# Redesigning a minibinder for an anti-sigma regulatory factor

The target is an anti-sigma regulatory factor (Ser/Thr protein kinase) from Streptosporangiales, possibly just one domain of it.

Target sequence: MSDGPRLVDQAFDGGSLQAMRAALEARAVGAGMPEGRTADLVLVVHELATNVILHGSGSGRVIMTADEGMLHVRTADSAAGPPDGAWPVEPGHGLWIARSLSDLYSIVHGPEGTFVTVGFALPLPGPPSSRLTRDDADGSTTLSLTGPLDLAAATDLAAAVRAALTPGHGIVLDLGGVTGWDSSGIAAVVTARLHVGRTPGATIALTGLSEDFRHRLDCLTSAVLHDDDPSR

Starting binder: MEEIDEEMKERRKKFIRRELRKLMEKMREFIKVLKEEYGISKETILKALEEIMDEDEKELMKEVKKSENYEEFIKFLKEGLR

Predicted complex (target, then binder):
Amino acid sequence: MSDGPRLVDQAFDGGSLQAMRAALEARAVGAGMPEGRTADLVLVVHELATNVILHGSGSGRVIMTADEGMLHVRTADSAAGPPDGAWPVEPGHGLWIARSLSDLYSIVHGPEGTFVTVGFALPLPGPPSSRLTRDDADGSTTLSLTGPLDLAAATDLAAAVRAALTPGHGIVLDLGGVTGWDSSGIAAVVTARLHVGRTPGATIALTGLSEDFRHRLDCLTSAVLHDDDPSR
Amino acid sequence: MEEIDEEMKERRKKFIRRELRKLMEKMREFIKVLKEEYGISKETILKALEEIMDEDEKELMKEVKKSENYEEFIKFLKEGLR
Repeated sequence: MSDGPRLVDQAFDGGSLQAMRAALEARAVGAGMPEGRTADLVLVVHELATNVILHGSGSGRVIMTADEGMLHVRTADSAAGPPDGAWPVEPGHGLWIARSLSDLYSIVHGPEGTFVTVGFALPLPGPPSSRLTRDDADGSTTLSLTGPLDLAAATDLAAAVRAALTPGHGIVLDLGGVTGWDSSGIAAVVTARLHVGRTPGATIALTGLSEDFRHRLDCLTSAVLHDDDPSR
Repeated sequence: MEEIDEEMKERRKKFIRRELRKLMEKMREFIKVLKEEYGISKETILKALEEIMDEDEKELMKEVKKSENYEEFIKFLKEGLR
């Protein structure tokens, strides 16, 4: 079983990057991708192709396919064999941009060369990317979040904590369904713990986190809670 | 020889600026809550801001520090921590 139809399948080198970008842009627009996400896709693939040109063999191949509401773009270096220094995968060469902007990101080094595959979701009507639910019991409230804990979800979580919080009340944050964290999500959890910690008799528990990540949050929260009083 | 195309270089700059402004928006509420609601010191807030950033946001800041956008970020911090 092969992948979906190849919307773009072409070789590139330093002299053909503009043609490559034009082809990617046209086919992404034709697949229904919004202008802003199309620009992101083109930037990402340009960064990947530039890595092949400047830090890899100097030429490569780009293949775009559509599958199940997602555009996949594979950027391949023409060099065969092991990738010993043929192409850097370190963040300092712009790969963090591809990881940051794409919805899927993978890199493979193998006997047939190095591939980086990125995926960009097409806009489809459907459920929200994150979901927050509330379940009340005697003296406690469980707030459960699934999906990415981005700025919008973090805002909703903060509001839900404040709405549920009264003196003597228990709050459980079930974060086991969170698929991604950024600074807004971490900030929202820290401030929720601070707010609960300064509410008489209230408690907050976090569930669904790895031990290492929970420890990171504990240390950050403790540092904020032990801040020196300027009146001292 | 890392630059191949001036148009894409400008798109990259626009991306960096866009992401910085998103990060500052995220930081603004955190700073406001810690400072105004809980009286947390400037020094502790600054440490907390570094600790909440994920790996991509840290990479973004490396790029910001090399650019004209760094002055905007420093001004943002000074105003928010006033």

Every structure here is computed, and every effect on binding is a call based on how the modelled interface was rated, not a measurement.

## Round 1: E3->Y, K26->R and D54->N

Together, E3->Y, K26->R and D54->N render the binder far more potent in the predictions. In the binder's first helix, E3 has no steady contact, whereas Y3 packs against the target's E47. Further along that helix, R26 does what K26 did, lying against the target's L151, D182 and S184 and forming a salt bridge with D182.

Position 54 sits in the loop between the binder's second and third helices. D54 rests against the target's D182, acid beside acid, while neutral N54 hydrogen-bonds to the backbone of the target's W181. The binder's E57 also settles against D182. Relieving charge repulsion is a plausible benefit, but the mutations arrive together and none can take the credit alone. All three enter the baseline, the best design so far.

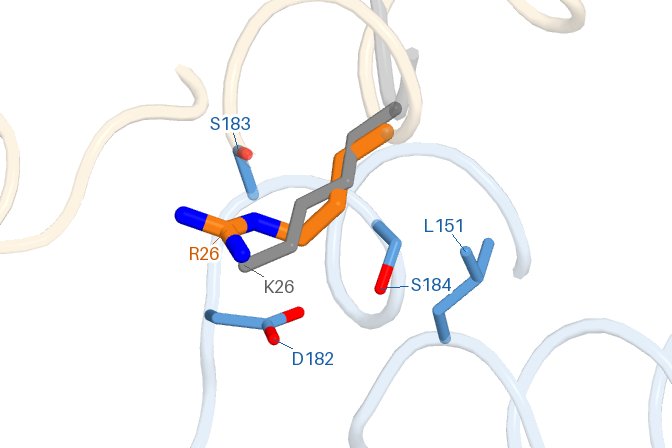
K26->R beside L151, D182, S183 and S184, with the old side chain in gray, the new one in orange and target residues in blue. Throughout, dashed lines are the polar contacts of just the one model drawn; the text goes by what most predictions agree on, which may be fewer bonds.

## Round 2: E55->P

Evaluated next, E55->P is predicted to hurt binding. Neither residue makes steady contact with the target from this spot at the start of the third helix, so contacts don't explain the loss. Proline restricts the backbone and might disturb the neighboring N54, though that is a guess. E55 stays.

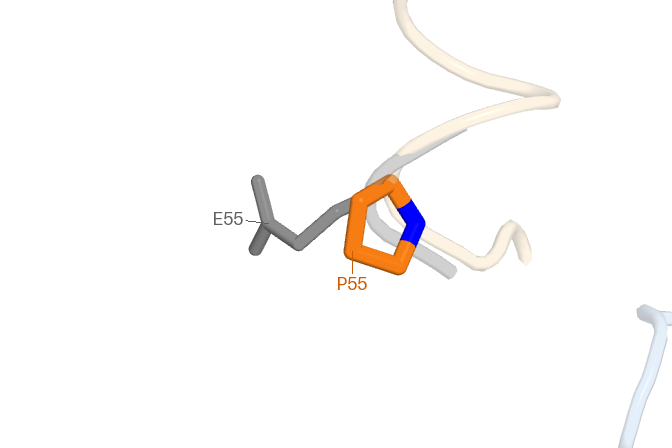
E55->P, with no target residue near enough to be drawn.

## Round 3: M8->F

Versus the baseline, M8->F is predicted to bind better. This first-helix position packs against the target's R21, V42, L43 and H46 both before and after the change. With the partners unchanged, the likely difference is fit: a rigid, flat ring may cover the greasy valine and leucine, and the faces of the arginine and histidine, more fully than flexible methionine. F8 joins the baseline.

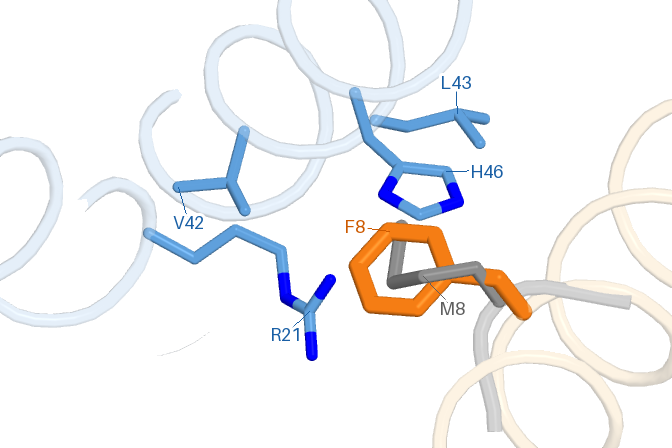
M8->F among the target's R21, V42, L43 and H46.

## Round 4: N54->E

N54->E renders the binder far less potent by prediction. The baseline's N54 hydrogen-bonds to the target's W181 backbone, but the mutant has no reliably modelled placement, so its contacts are unknown. Glutamate is longer, cannot donate a hydrogen bond from its charged side chain, and brings negative charge back near the target's D182. Any of these could matter. The baseline keeps N54.

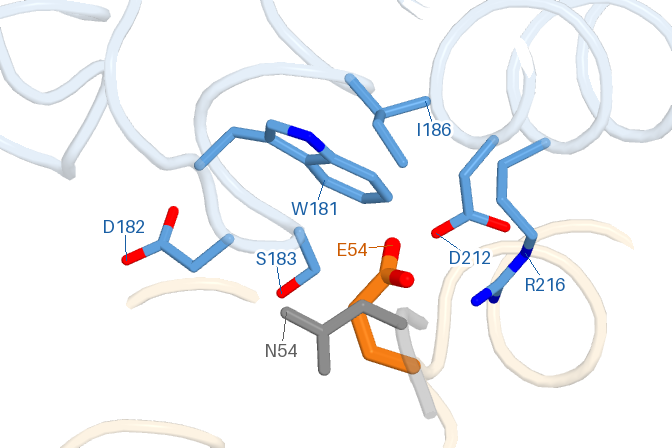
N54->E with the target's W181, D182, S183, I186, D212 and R216.

## Round 5: V33->T, E51->Q and N54->R

When V33->T, E51->Q and N54->R are evaluated together, predicted binding suffers badly. In the baseline, V33 in the first helix only grazes the target's T191 and H195. E51 in the second helix packs against the target's L220 and makes a backbone hydrogen bond to R216, while N54 holds the W181 backbone.

The variant cannot be docked with confidence. Threonine adds polarity, glutamine removes a charge, and arginine puts a long side chain in place of a compact one. The previous round makes position 54 a suspect, but the effects cannot be separated. None is kept.

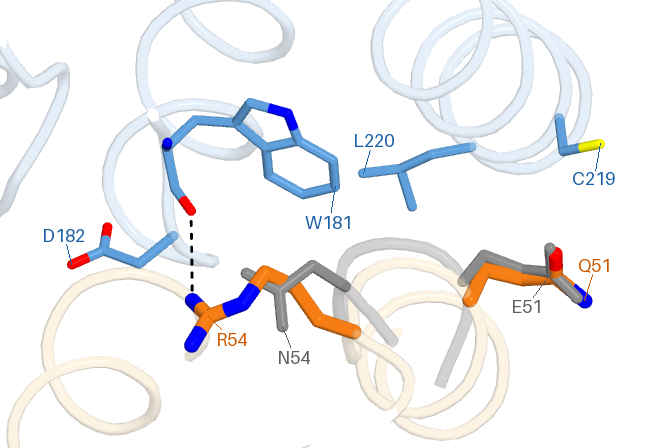
E51->Q and N54->R near the target's W181, D182, C219 and L220.

## Round 6: R12->M

Compared with the baseline, R12->M is expected to bind far worse. From the first helix, R12 forms a salt bridge with the target's E47. Methionine gives that up and packs against the target's I97 instead, while the binder's N54 picks up packing against W181. The new contacts apparently fall well short of replacing the charge pair, which suggests that E47 needs a positive partner here. R12 stays.

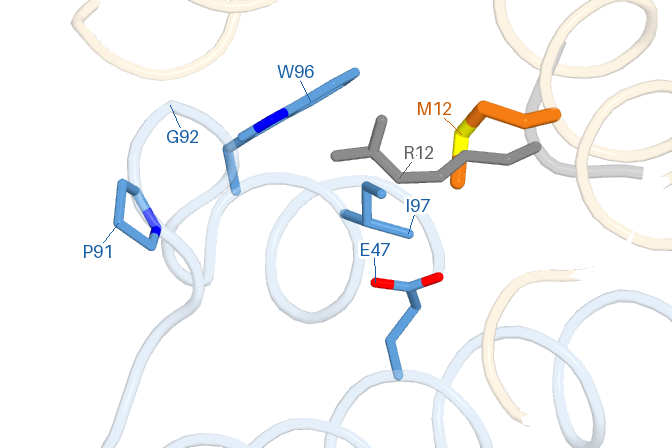
R12->M with the target's E47, P91, G92, W96 and I97.

## Round 7: N54->Q

N54->Q leaves the binder far less potent in the model, with no trustworthy bound arrangement. Glutamine has the same neutral amide that N54 offers to the target's W181 backbone, just one carbon further out. Charge therefore cannot be the whole story at this position. Every longer residue tried here comes with an uncertain complex, whereas the short aspartate and asparagine both dock, so the loop probably needs a particular reach or backbone shape. N54 is retained.

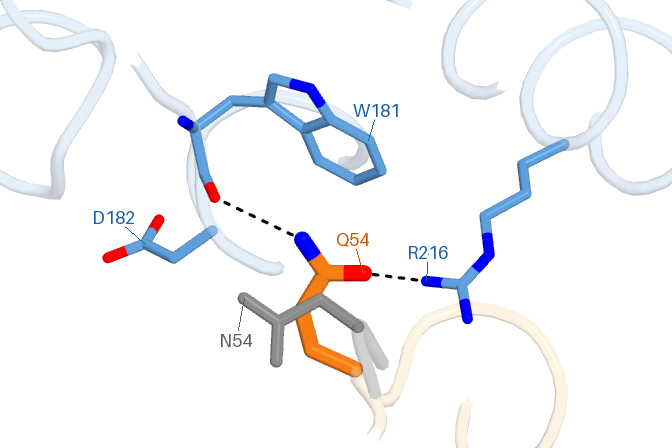
N54->Q near the target's W181, D182 and R216.

## Round 8: E19->Q

Put to the same evaluation, E19->Q lowers predicted binding. E19, in the first helix, just brushes the target's S100, and Q19 just brushes L101. Such faint contacts don't account for the result. The charge may matter at longer range or within the binder's own helix. The baseline keeps E19.

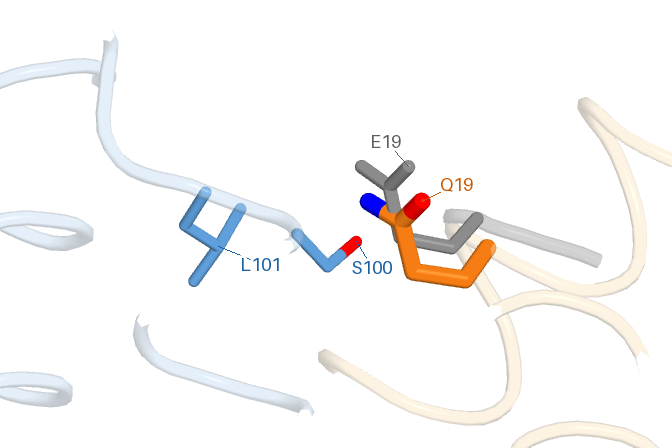
E19->Q beside the target's S100 and L101.

## Round 9: R11->W, F30->V and E57->Y

Against the baseline, the combination of R11->W, F30->V and E57->Y is predicted to bind far worse. In the first helix, R11 hardly reaches the target's V42, while F30 packs on A187 and V190. E57, in the third helix, lies against the target's D182 and S183 and hydrogen-bonds to both the side chain and backbone of S183.

No dependable complex emerges for the variant. Valine could leave a gap where the phenylalanine ring sat, tyrosine may be unable to reproduce glutamate's hydrogen bonds, and tryptophan adds bulk at the edge. Which matters most is unresolved, and all three are dropped.

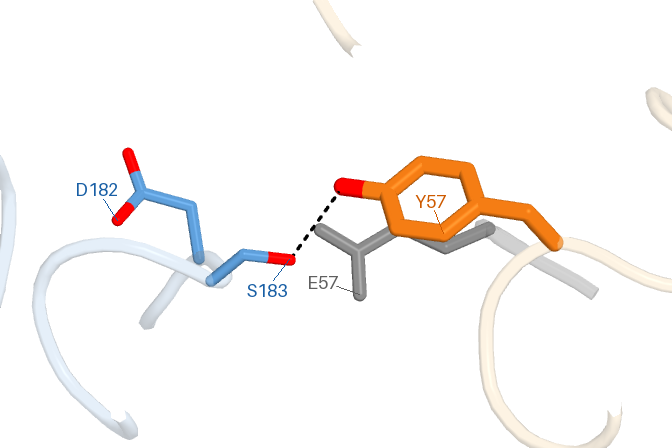
E57->Y next to the target's D182 and S183.

## Round 10: F30->Y

F30->Y makes the binder far less potent, according to the prediction, and its position on the target becomes uncertain. The only addition is a hydroxyl on a ring that packs against the target's A187 and V190. Those nonpolar side chains offer no hydrogen-bond partner, so the hydroxyl may be buried unsatisfied or may simply not fit. F30 stays.

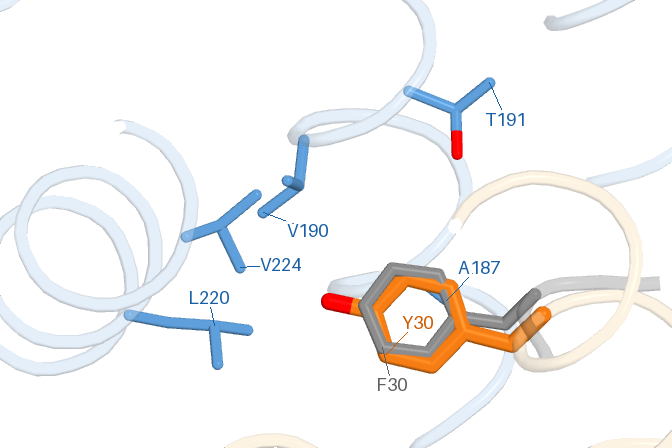
F30->Y with the target's A187, V190, T191, L220 and V224.

## Round 11: F8->I

The evaluation of F8->I shows a large drop in predicted binding. Isoleucine still touches the target's R21 and H46 but loses V42 and L43, the hydrophobic part of the site.

Other contacts shift too. The binder's Y3 gains packing on the target's L17 and a backbone hydrogen bond to H46, and the binder's E7 comes close to the like-charged target E25. The binder's I16 loses the target's W96, and its E37 loses a backbone hydrogen bond to R198. Being hydrophobic is apparently not enough: a short, branched side chain seems to lack the reach of methionine or phenylalanine. F8 remains.

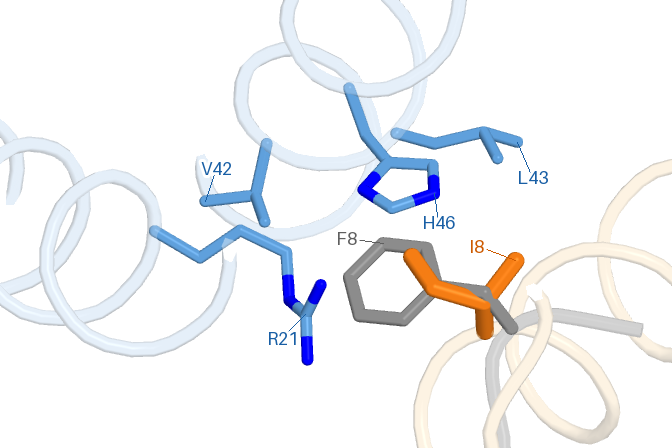
F8->I among the target's R21, V42, L43 and H46.

## Round 12: L23->R, R26->E and E57->W

Relative to the baseline, L23->R, R26->E and E57->W together are computed to bind far worse, and the binder finds no convincing placement. Beforehand, L23 in the first helix skims the target's S183, R26 forms its salt bridge with D182, and E57 hydrogen-bonds to S183.

All three mutations thus land on one small patch. Glutamate at 26 would turn attraction to D182 into repulsion, tryptophan at 57 would replace a hydrogen-bond acceptor with a bulky ring, and arginine at 23 could add crowding. The blame cannot be divided among them, and the baseline is unchanged.

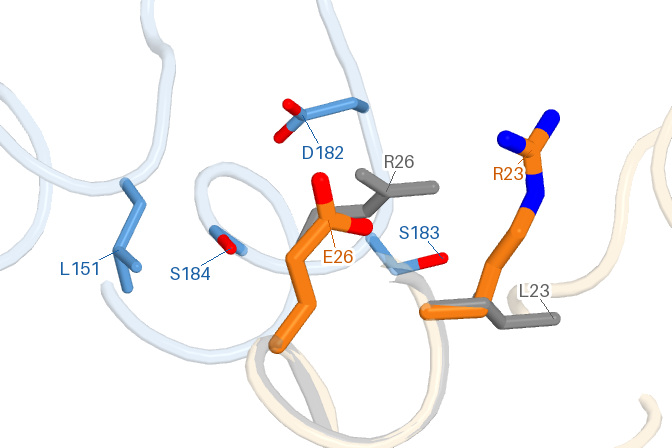
R26->E and L23->R near the target's L151, D182, S183 and S184.

## Round 13: D56->H

D56->H renders the binder more potent in the prediction. In the third helix, D56 forms a salt bridge with the target's R99. Histidine gives this up, but packs against the target's W96 and S100 and hydrogen-bonds to S100. A polar ring seems well suited to a spot where a tryptophan lies beside a serine. Unlike in round 6, trading away a salt bridge pays off, so each charge pair has to be judged in its own setting. H56 joins the baseline.

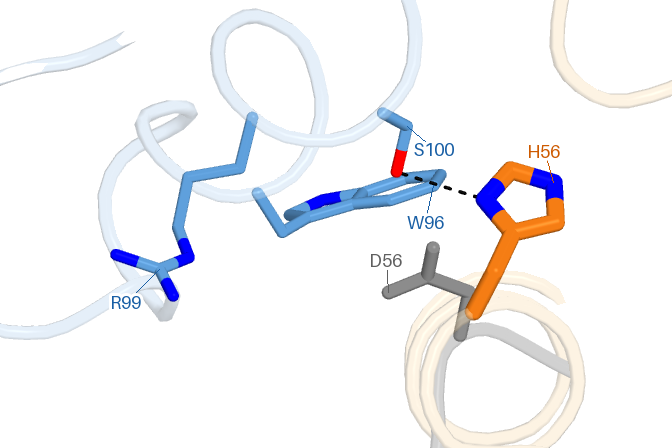
D56->H with the target's W96, R99 and S100.

## Round 14: F8->Y

On evaluation, F8->Y neither helps nor hurts predicted binding to any clear degree. Tyrosine keeps the target's L43 and H46, loses R21 and V42, and gains packing and a hydrogen bond with E47. The gains and losses may roughly cancel. The same added hydroxyl is very costly at position 30, perhaps because here it has a polar partner within reach. The baseline keeps F8.

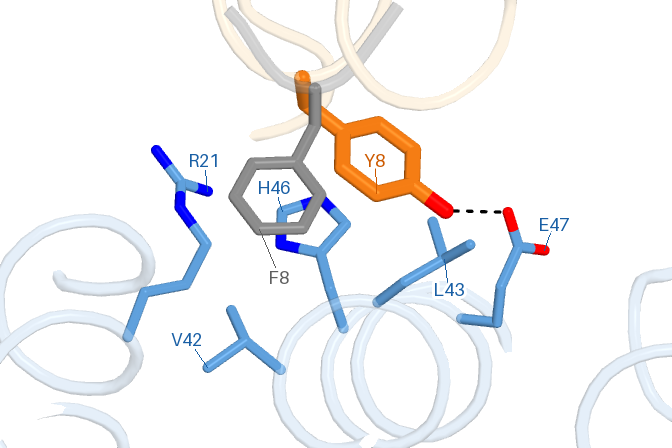
F8->Y among the target's R21, V42, L43, H46 and E47.

## Round 15: K58->Q

Versus the baseline, K58->Q is predicted to bind about equally well. Neither side chain makes a lasting contact with the target from this third-helix position, consistent with the charge mattering little to the interface. K58 is kept.

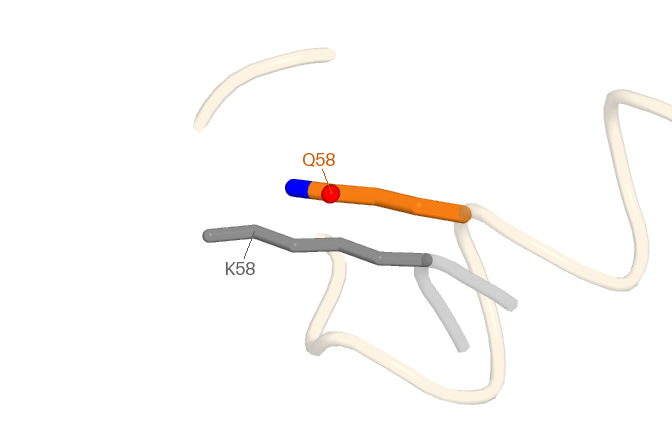
K58->Q, with no target residue close enough to show.

## The final design

The best design overall is the baseline from round 13, carrying E3->Y, M8->F, K26->R, D54->N and D56->H. It is predicted to bind far better than the starting design, with a confidently modelled interface. Y3 has no steady target contact in this final model, so its contribution is uncertain.

Final binder: MEYIDEEFKERRKKFIRRELRKLMERMREFIKVLKEEYGISKETILKALEEIMNEHEKELMKEVKKSENYEEFIKFLKEGLR

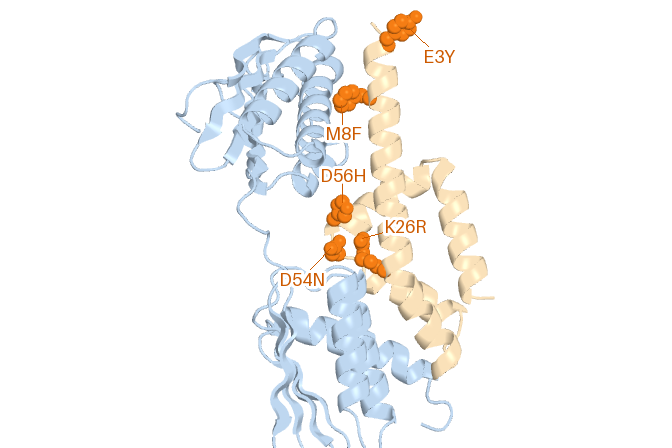
The whole final complex, with the target in pale blue, the binder in pale orange and side chains that differ from the start as orange spheres.

## What this target wants from a binder

Along the binder's first helix, the predictions favor an aromatic ring at position 8 against the target's L43 and H46, arginine at 12 to pair with E47, and phenylalanine at 30 over A187 and V190. Around the target's W181 to S184, they favor a short, neutral asparagine at 54. The best design also keeps a positive residue at 26 and glutamate at 57, though these were only changed alongside other positions. At 56, histidine against the target's W96 and S100 is preferred to a salt bridge with R99.

Other modelled contacts were never varied. The binder's F15, I16 and L60 pack around the target's W96, its R18 and E37 pair with the target's D40 and R162, its Y38 sits on H195, and its S41 and T44 hydrogen-bond to D227. Binder I52 rests on the target's I186 and A187.

The predictions disfavor a short, branched residue at 8, losing the charge at 12, a hydroxyl on the ring at 30, and longer side chains at 54. They also count against proline at 55 and glutamine at 19, even though those positions have little or no contact with the target.